# Recognition of an Actinocorallia hydrolase by a minibinder

The target was an alpha/beta hydrolase family protein from Actinocorallia.

Target sequence: MTPGTLVLLGAPLPGGLADELRTQGLHVVVPQPTDDPATGARYIAGSSLAIAAAAPEAPLVLVGHGCAGPLLPSLAGAQKAAHRLVGGYVFLDADLPAHGGDWPDAPCAFLATSPDDVRLKAARARAWETAHTAPENLSETLSKLIAQL

Starting binder sequence: GLDAALEREAERLGRAIREGNEEVFERLERDVRPSFDPIVDYLKRRGKSEAEARDEINDAFIAALRDFGRRLASQ

Modelled complex:
Amino acid sequence: MTPGTLVLLGAPLPGGLADELRTQGLHVVVPQPTDDPATGARYIAGSSLAIAAAAPEAPLVLVGHGCAGPLLPSLAGAQKAAHRLVGGYVFLDADLPAHGGDWPDAPCAFLATSPDDVRLKAARARAWETAHTAPENLSETLSKLIAQL
Amino acid sequence: GLDAALEREAERLGRAIREGNEEVFERLERDVRPSFDPIVDYLKRRGKSEAEARDEINDAFIAALRDFGRRLASQ
């Protein structure tokens, strides 16, 4: 798919990733709330305000790095309540959220920076798109994976 | 209750923001109200009661609005 906007979530994010994706022609929003993903609800609230302030074009693709991964379903719920379509999810070196109920409601993918990441098997078992890449190829691999959603 | 406190804080910050960034403020008001319930559901799935979840989300949004207002004031 071709997203309207990529939203990159996590603290920290891989260095240079947002700028590299923008160089490839993608619209990227990086919410940077004061709280980190471990705060849960505070991170979701702060990120939702930052996304609203950016006025992103839908559909959104939410990319969750590290411990932001389990928060993506709830953050997506907040975006859909604000009438923004969420068209896909990418879990980048991230824990996977609970699966079931009304989520997932769009295609999901898992991207690892190590071929040995044990979560790759879990993602494949869910029939998600999966990939692994060296860190220097991260933005290009991520962009290709998003196009395949 | 705490919903009233959230509304008062949003209105206070909104007056300052509206004078300089009316479109941004209107977007924030539009998004915060409907976003409330999905985040309450997140906390209820983690074992919070409805009252506990609403209190926590009120505090989270008040803190987020204060942080956002501080960043605008520093520009």
């Amino acid at each position: 798919m071709t997203p309207g906007t990529l939203v990159l979530l996590g603290a920290p994010l891989p260095g240079g990733l947002a700028d590299e994706l923008r160089t490839q022609g993608l619209h990227v929003v990086v919410p940077q709330p004061t709280d980190d993903p471990a705060t849960g609800a505070r991170y979701i609230a702060g990120s939702s305000l930052a996304i609203a302030a950016a006025a992103p074009e839908a559909p959104l693709v939410l990319v969750g790095h590290g411990c932001a991964g389990p928060l993506l379903p709830s953050l997506a719920g907040a975006q859909k309540a604000a009438h923004r379509l969420v068209g896909g999810y990418v879990f980048l070196d991230a824990d996977l959220p609970a699966h079931g109920g009304d989520w997932p409601d769009a295609p999901c993918a898992f991207l690892a920076t190590s071929p040995d990441d044990v979560r790759l098997k879990a993602a494949r078992a869910r029939a998600w798109e999966t990939a692994h890449t060296a860190p220097e190829n991260l933005s290009e691999t991520l962009s290709k994976l998003i196009a395949q959603l | 209750g705490l919903d009233a406190a959230l509304e008062r804080e949003a209105e206070r910050l909104g007056r300052a923001i509206r004078e300089g960034n009316e479109e941004v403020f209107e977007r924030l008001e539009r998004d915060v109200r409907p976003s409330f319930d999905p985040i309450v559901d997140y906390l209820k799935r983690r074992g919070k009661s409805e009252a506990e979840a609403r209190d926590e989300i009120n505090d989270a949004f008040i803190a987020a609005l204060r942080d956002f207002g501080r960043r605008l004031a520093s520009q």

Every structure and every statement about binding here came from computation, not from experiment.

## The target's helical face and its border

Round 1 put leucine in place of Phe61 and isoleucine in place of Leu65 in the binder's third helix. Both original residues lay against target Leu49, and Phe61 also covered target Ala45. The variant was a far poorer predicted binder than the start and was dropped. It could not be placed reliably on the target, perhaps because the reshaped side chains fitted this hydrophobic patch less closely.

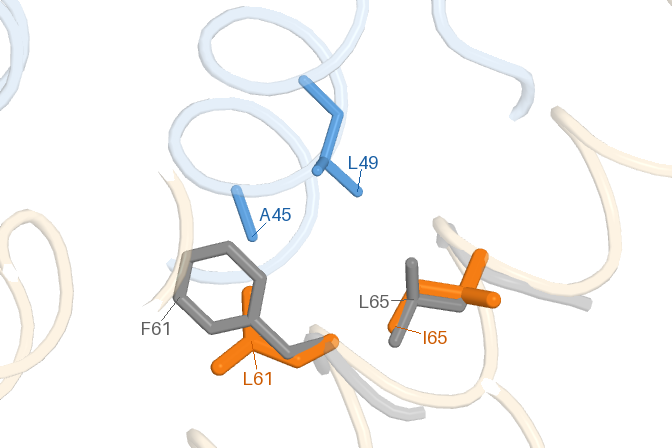
Leucine in place of Phe61 and isoleucine in place of Leu65 near target Ala45 and Leu49, with old side chains gray, new ones orange and target residues blue. The close-ups each come from a single predicted structure, whose polar contacts are dashed; only those that persist from model to model count as bonds in the text.

Round 2 tried glutamine in place of Arg45, which hydrogen-bonded to target Ser74, and valine in place of Arg71, which grazed target Gln32 and Thr34. The calculation disfavored the pair, and the start remained the running best. No dependable pose emerged; the shorter side chains may have fallen short of these polar partners.

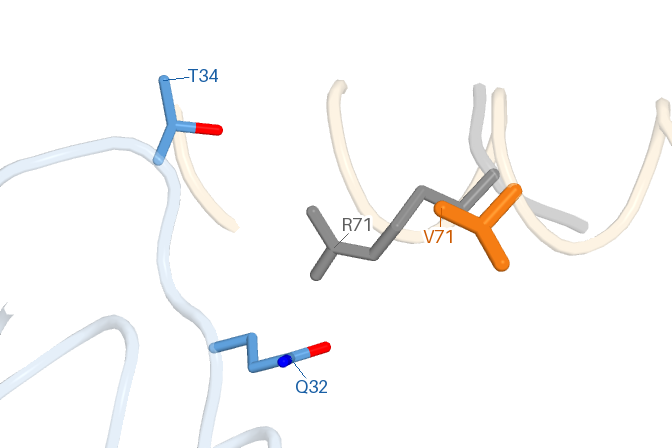
Valine in place of Arg71, with target Gln32 and Thr34.

Round 3 brought isoleucine in place of Leu28, which rested on target Leu49, Ala52 and Ala53, and aspartate in place of Ala63, which scarcely reached target Arg42. This design was predicted to bind better and became the running best. Ile28 kept target Leu49 and Ala53, Asp63 formed a salt bridge with Arg42, and binder Asp67 no longer sat close to the like charge of target Asp35. Better electrostatics was a plausible cause, although neither edit was tested alone.

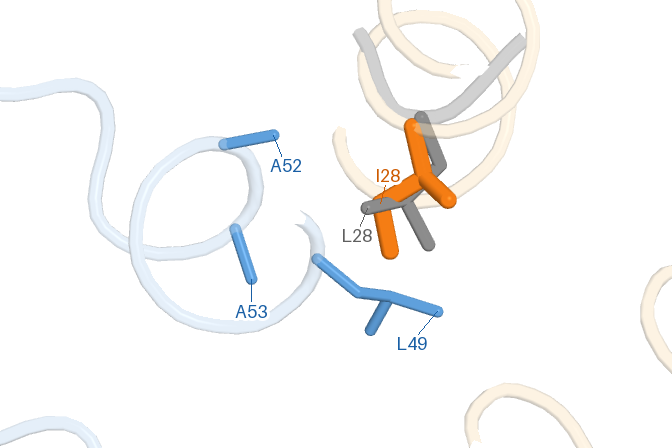
Isoleucine in place of Leu28, with target Leu49, Ala52 and Ala53.

Round 4 put leucine in place of Ile39, which touched target Ala41, Ile44 and Ala45, and glutamine in place of Arg71, by then hydrogen-bonded to the backbone of target Gln32. The edits were expected to hurt and were set aside. Leu39 retained only Ile44, Gln71 found no stable partner, and binder Asp67 again approached target Asp35. Thinner packing and renewed repulsion may both have contributed.

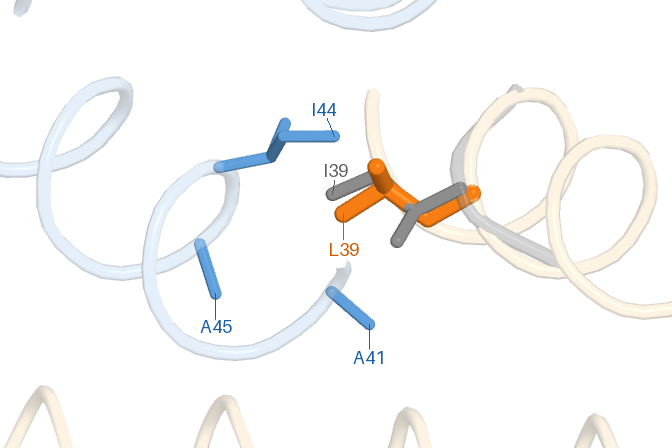
Leucine in place of Ile39, with target Ala41, Ile44 and Ala45.

## Along the binder's second helix

Round 5 combined isoleucine in place of Asp31, leucine in place of Ser35, tryptophan in place of Ile39 and leucine in place of Arg45. The originals had supplied, respectively, a salt bridge to target Arg84, a hydrogen bond to the backbone of target Ala78, packing around target Ile44 and a hydrogen bond to target Ser74. By the model, the variant was far less likely to bind, and it was discarded. Its placement was uncertain, but added bulk and lost polar bonds were both possible causes.

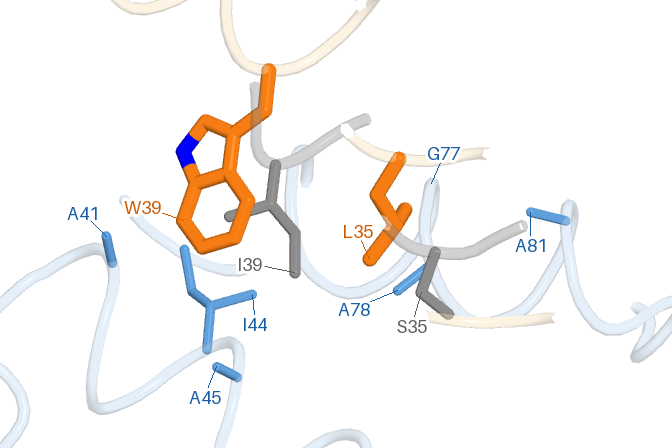
Tryptophan in place of Ile39 and leucine in place of Ser35, with target Ala41, Ile44, Ala45 and Ala78.

Round 6 put lysine in place of Arg27, leucine in place of Ile28, glutamate in place of Pro38 and arginine in place of Leu43. On the target, Arg27 had bonded to the backbone of Ala52 and Ala53, Ile28 had touched Leu49 and Ala53, Pro38 had covered Gly77, Ala78 and Ala81, and Leu43 had met Ala41. The calculation strongly disfavored the set, which was not kept. No convincing complex formed, possibly because charges now faced small nonpolar residues that could not repay the cost of shedding water.

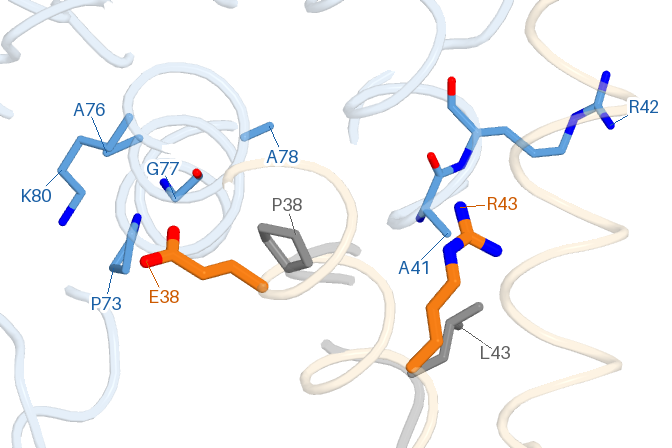
Glutamate in place of Pro38 and arginine in place of Leu43, overlaid on the earlier pose near target Ala41, Arg42, Gly77 and Ala78.

Round 7 tried aspartate in place of Pro34, which leaned on target Ala81, and alanine in place of Ile57, which brushed target Ala41. The result was a far better predicted binder and the new running best. Asp34 lay against target Ala82, binder Asp31 gained a hydrogen bond to target Ser48, and binder Ala60 reached target Ala41, while some other contacts lapsed. Removing a proline may have relaxed the second helix, but trimming Ile57 could also have mattered.

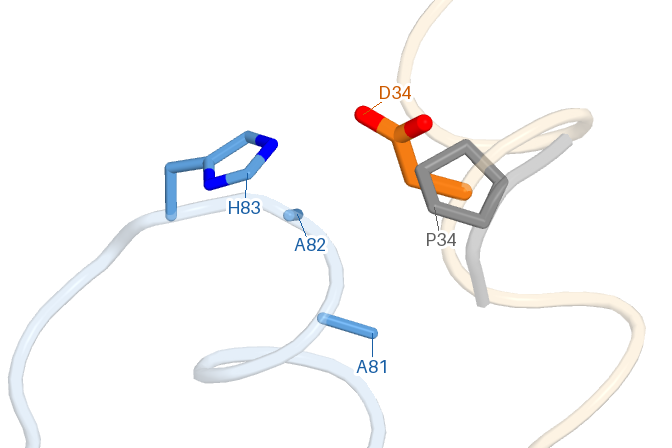
Aspartate in place of Pro34, with target Ala81, Ala82 and His83.

## Around target Ser48 and Leu49

Round 8 brought tyrosine in place of Arg27, the backbone partner of target Ala52 and Ala53, and lysine in place of Ala64, which sat on target Ala45 and Leu49. The variant was predicted to bind far worse and was dropped. Lys64 gained a hydrogen bond to target Thr34 and a salt bridge to target Asp35, but Tyr27 made no backbone bonds, and binder Arg30 came near the like charge of target Arg84. The new polar contacts apparently could not offset the disruption.

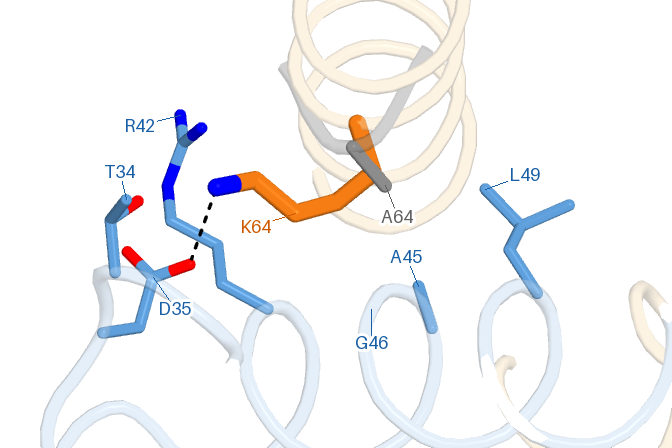
Lysine in place of Ala64, with target Thr34, Asp35, Ala45 and Leu49.

Round 9 put leucine in place of Ile28, then touching target Ala53, and proline in place of Leu65, which touched target Leu49. The pair was expected to hurt greatly, so the running best stood. The model found no trustworthy pose. Proline lacks the backbone hydrogen needed for helical bonding and may have distorted the third helix, though its effect was not isolated.

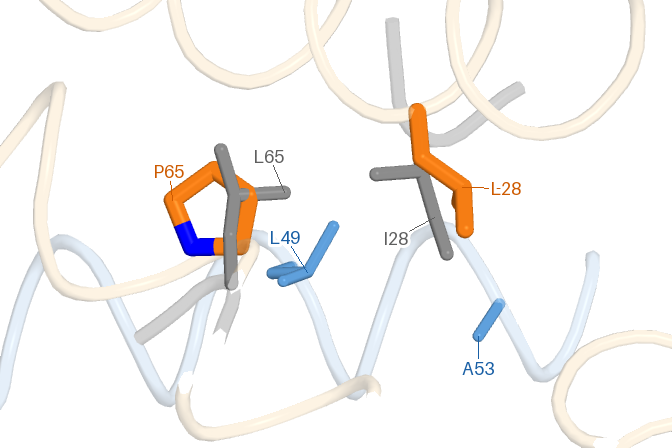
Leucine in place of Ile28 and proline in place of Leu65, with target Leu49 and Ala53.

Round 10 combined serine in place of Asp3, alanine in place of Asp31, leucine in place of Ile39 and glutamine in place of Arg71. Asp3 had no lasting target contact, whereas Asp31 bonded to target Ser48 and Arg84. Ile39 touched target Ile44 and Ala45, and Arg71 skimmed target Gln32 and Pro33. The calculation favored the combination, and all four edits were carried forward.

Ala31 made only glancing contact, Leu39 met target Ala41 and Ile44, Gln71 hydrogen-bonded to the backbone of target Gln32, and binder Ile28 regained target Leu49. The same edits at 39 and 71 had been disfavored in round 4, so their worth probably depended on context. A smaller residue at 31 may have let the helix settle differently.

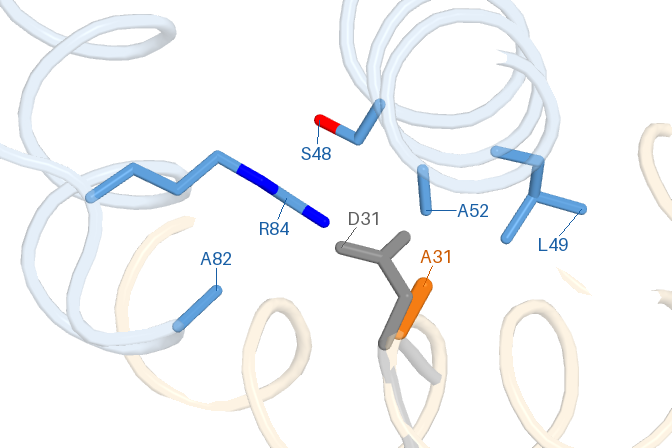
Alanine in place of Asp31, with target Ser48, Leu49, Ala52 and Arg84.

Round 11 tried alanine in place of Ser35, now only grazing target Ser48 and Ala78, and arginine in place of Lys44, which had no regular target partner. Predicted binding was about the same, and neither edit was adopted. Ala35 settled against Ala78 while Arg44 stayed unengaged, suggesting that little depended on these exchanges.

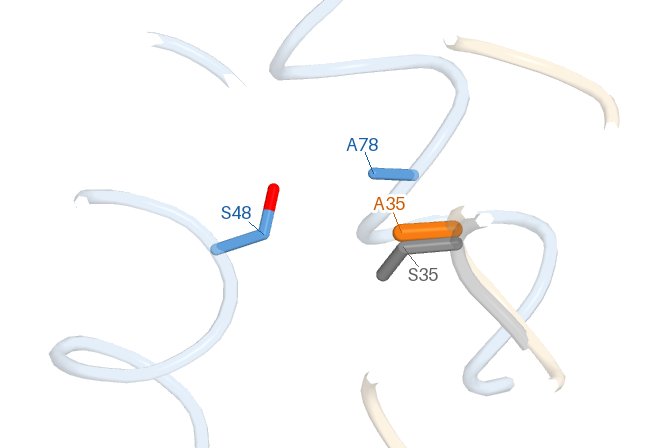
Alanine in place of Ser35, with target Ser48 and Ala78.

## The rim at binder Arg27 and the third helix

Round 12 put aspartate in place of Arg27, still bonded to the backbone of target Ala52 and Ala53, and valine in place of Phe61, which covered target Ala45 and Leu49. This far poorer predicted binder was discarded. Asp27 lost hold of the target, and Val61 hardly reached Ala45. Aspartate cannot donate arginine's hydrogen bonds and valine cannot fill a ring's space, so either edit could have been responsible.

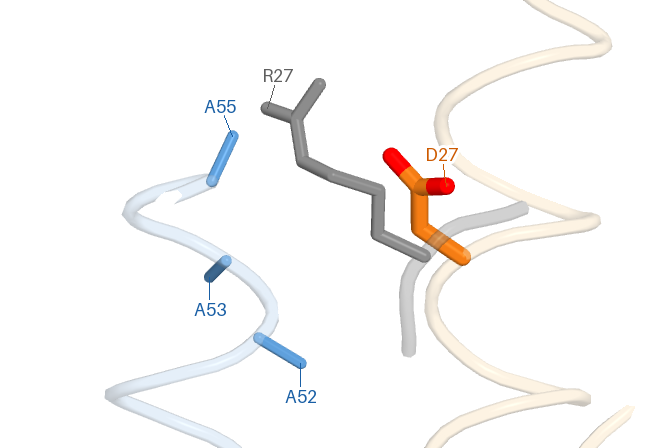
Aspartate in place of Arg27, with target Ala52, Ala53 and Ala55.

Round 13 brought serine in place of Ala60, which rested on target Arg42, and tyrosine in place of Asp63, by now only lightly touching that arginine. The variant was about as likely to bind, by the model, and the running best stayed. Ser60 contacted target Ala41 and Arg42, while Tyr63 lay along Arg42 and hydrogen-bonded to target Asp35. The contacts did not explain the lack of gain.

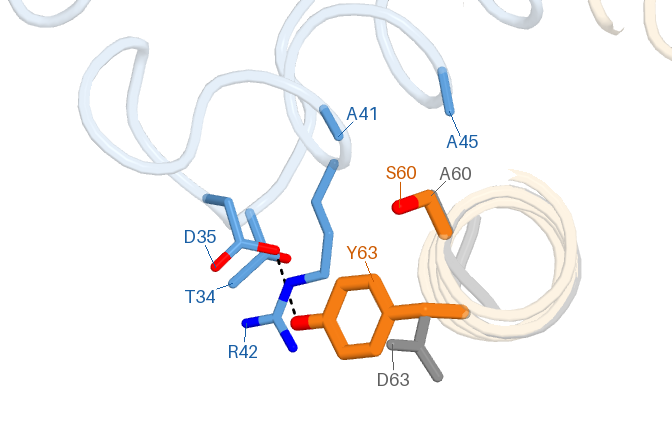
Serine in place of Ala60 and tyrosine in place of Asp63, with target Asp35, Ala41 and Arg42.

Round 14 tried serine in place of Arg27, with its backbone bonds to target Ala52 and Ala53, and asparagine in place of Asp34, which lay on target Ala81 and Ala82. The design was predicted to bind worse and was not kept. Asn34 preserved both contacts, whereas Ser27 held none, making the loss of arginine's reach the likelier explanation.

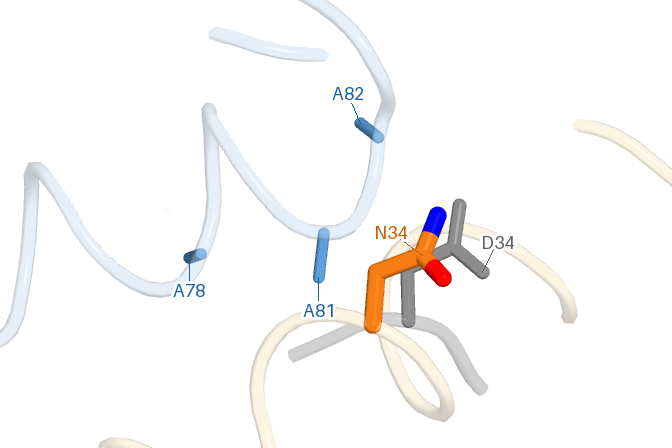
Asparagine in place of Asp34, with target Ala78, Ala81 and Ala82.

Round 15 combined tyrosine in place of Arg27, histidine in place of Ala60, leucine in place of Phe61 and glutamate in place of Asp63. On the target, Arg27 had held Ala52 and Ala53, Phe61 had covered Ala45 and Leu49, and the other two had bordered Arg42. The calculation strongly disfavored the variant, which was dropped. The binder shifted, leaving Tyr27 unengaged, Leu61 on target Ala41, and Glu63 against target Arg42, which His60 only brushed. Altering several anchors together probably unseated it.

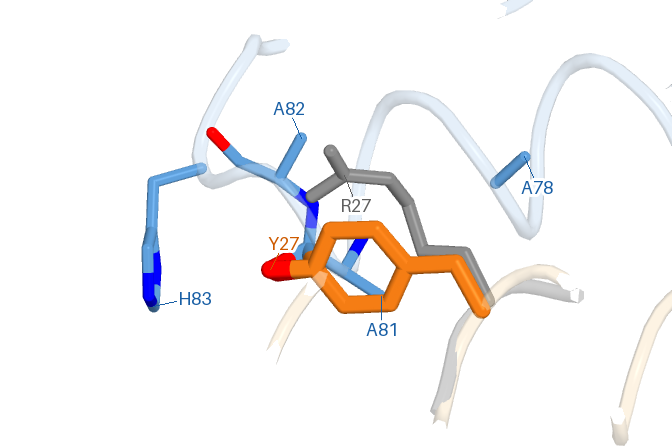
Tyrosine in place of Arg27, with the old binder overlaid on the new pose near target Ala78, Ala81, Ala82 and His83.

Round 16 put alanine in place of Ser35, which grazed target Ser48 and Ala78, and valine in place of Leu65, which lay on target Leu49. Predicted binding was essentially unchanged, and the running best stood. Both new residues touched the same partners only faintly, suggesting that position 65 could tolerate a smaller hydrophobic side chain.

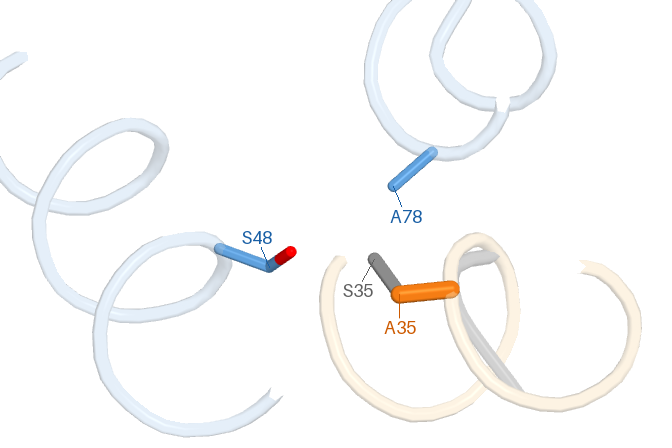
Alanine in place of Ser35, beside target Ser48 and Ala78.

## The interface as a whole

The best design came from round 10 and carried the edits of rounds 3, 7 and 10. It was a far better predicted binder than the start, with a confidently modelled interface.

Final binder sequence: GLSAALEREAERLGRAIREGNEEVFERIERAVRDSFDPLVDYLKRRGKSEAEARDEANDAFIDALRDFGRQLASQ

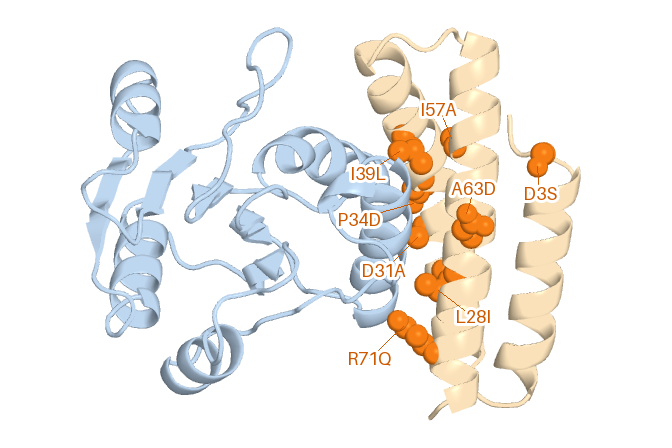
The final complex, with the target pale blue, the binder pale orange and side chains differing from the start as orange spheres.

The predictions favored a close hydrophobic fit to an alanine-rich face. Binder Ile28, Phe61, Ala64, Leu65 and Phe68 covered target Ala45, Leu49 and Ala53, while binder Pro38, Leu39, Tyr42 and Leu43 covered the patch around target Ala41, Ile44 and Ala78. At the rim, binder Arg27 and Gln71 hydrogen-bonded to the target's backbone, and binder Asp67 to target Thr34. Alanine at binder positions 31 and 57 and aspartate at 34 and 63 were favored, though only tested in combinations.

Every variant that replaced binder Arg27 or Phe61 was disfavored, as were sets placing charges at 38, 43 or 64, tryptophan at 39 or proline at 65. The predictions thus favored keeping a long hydrogen-bond donor at 27, an aromatic ring at 61 and modestly sized nonpolar side chains over the target's alanines.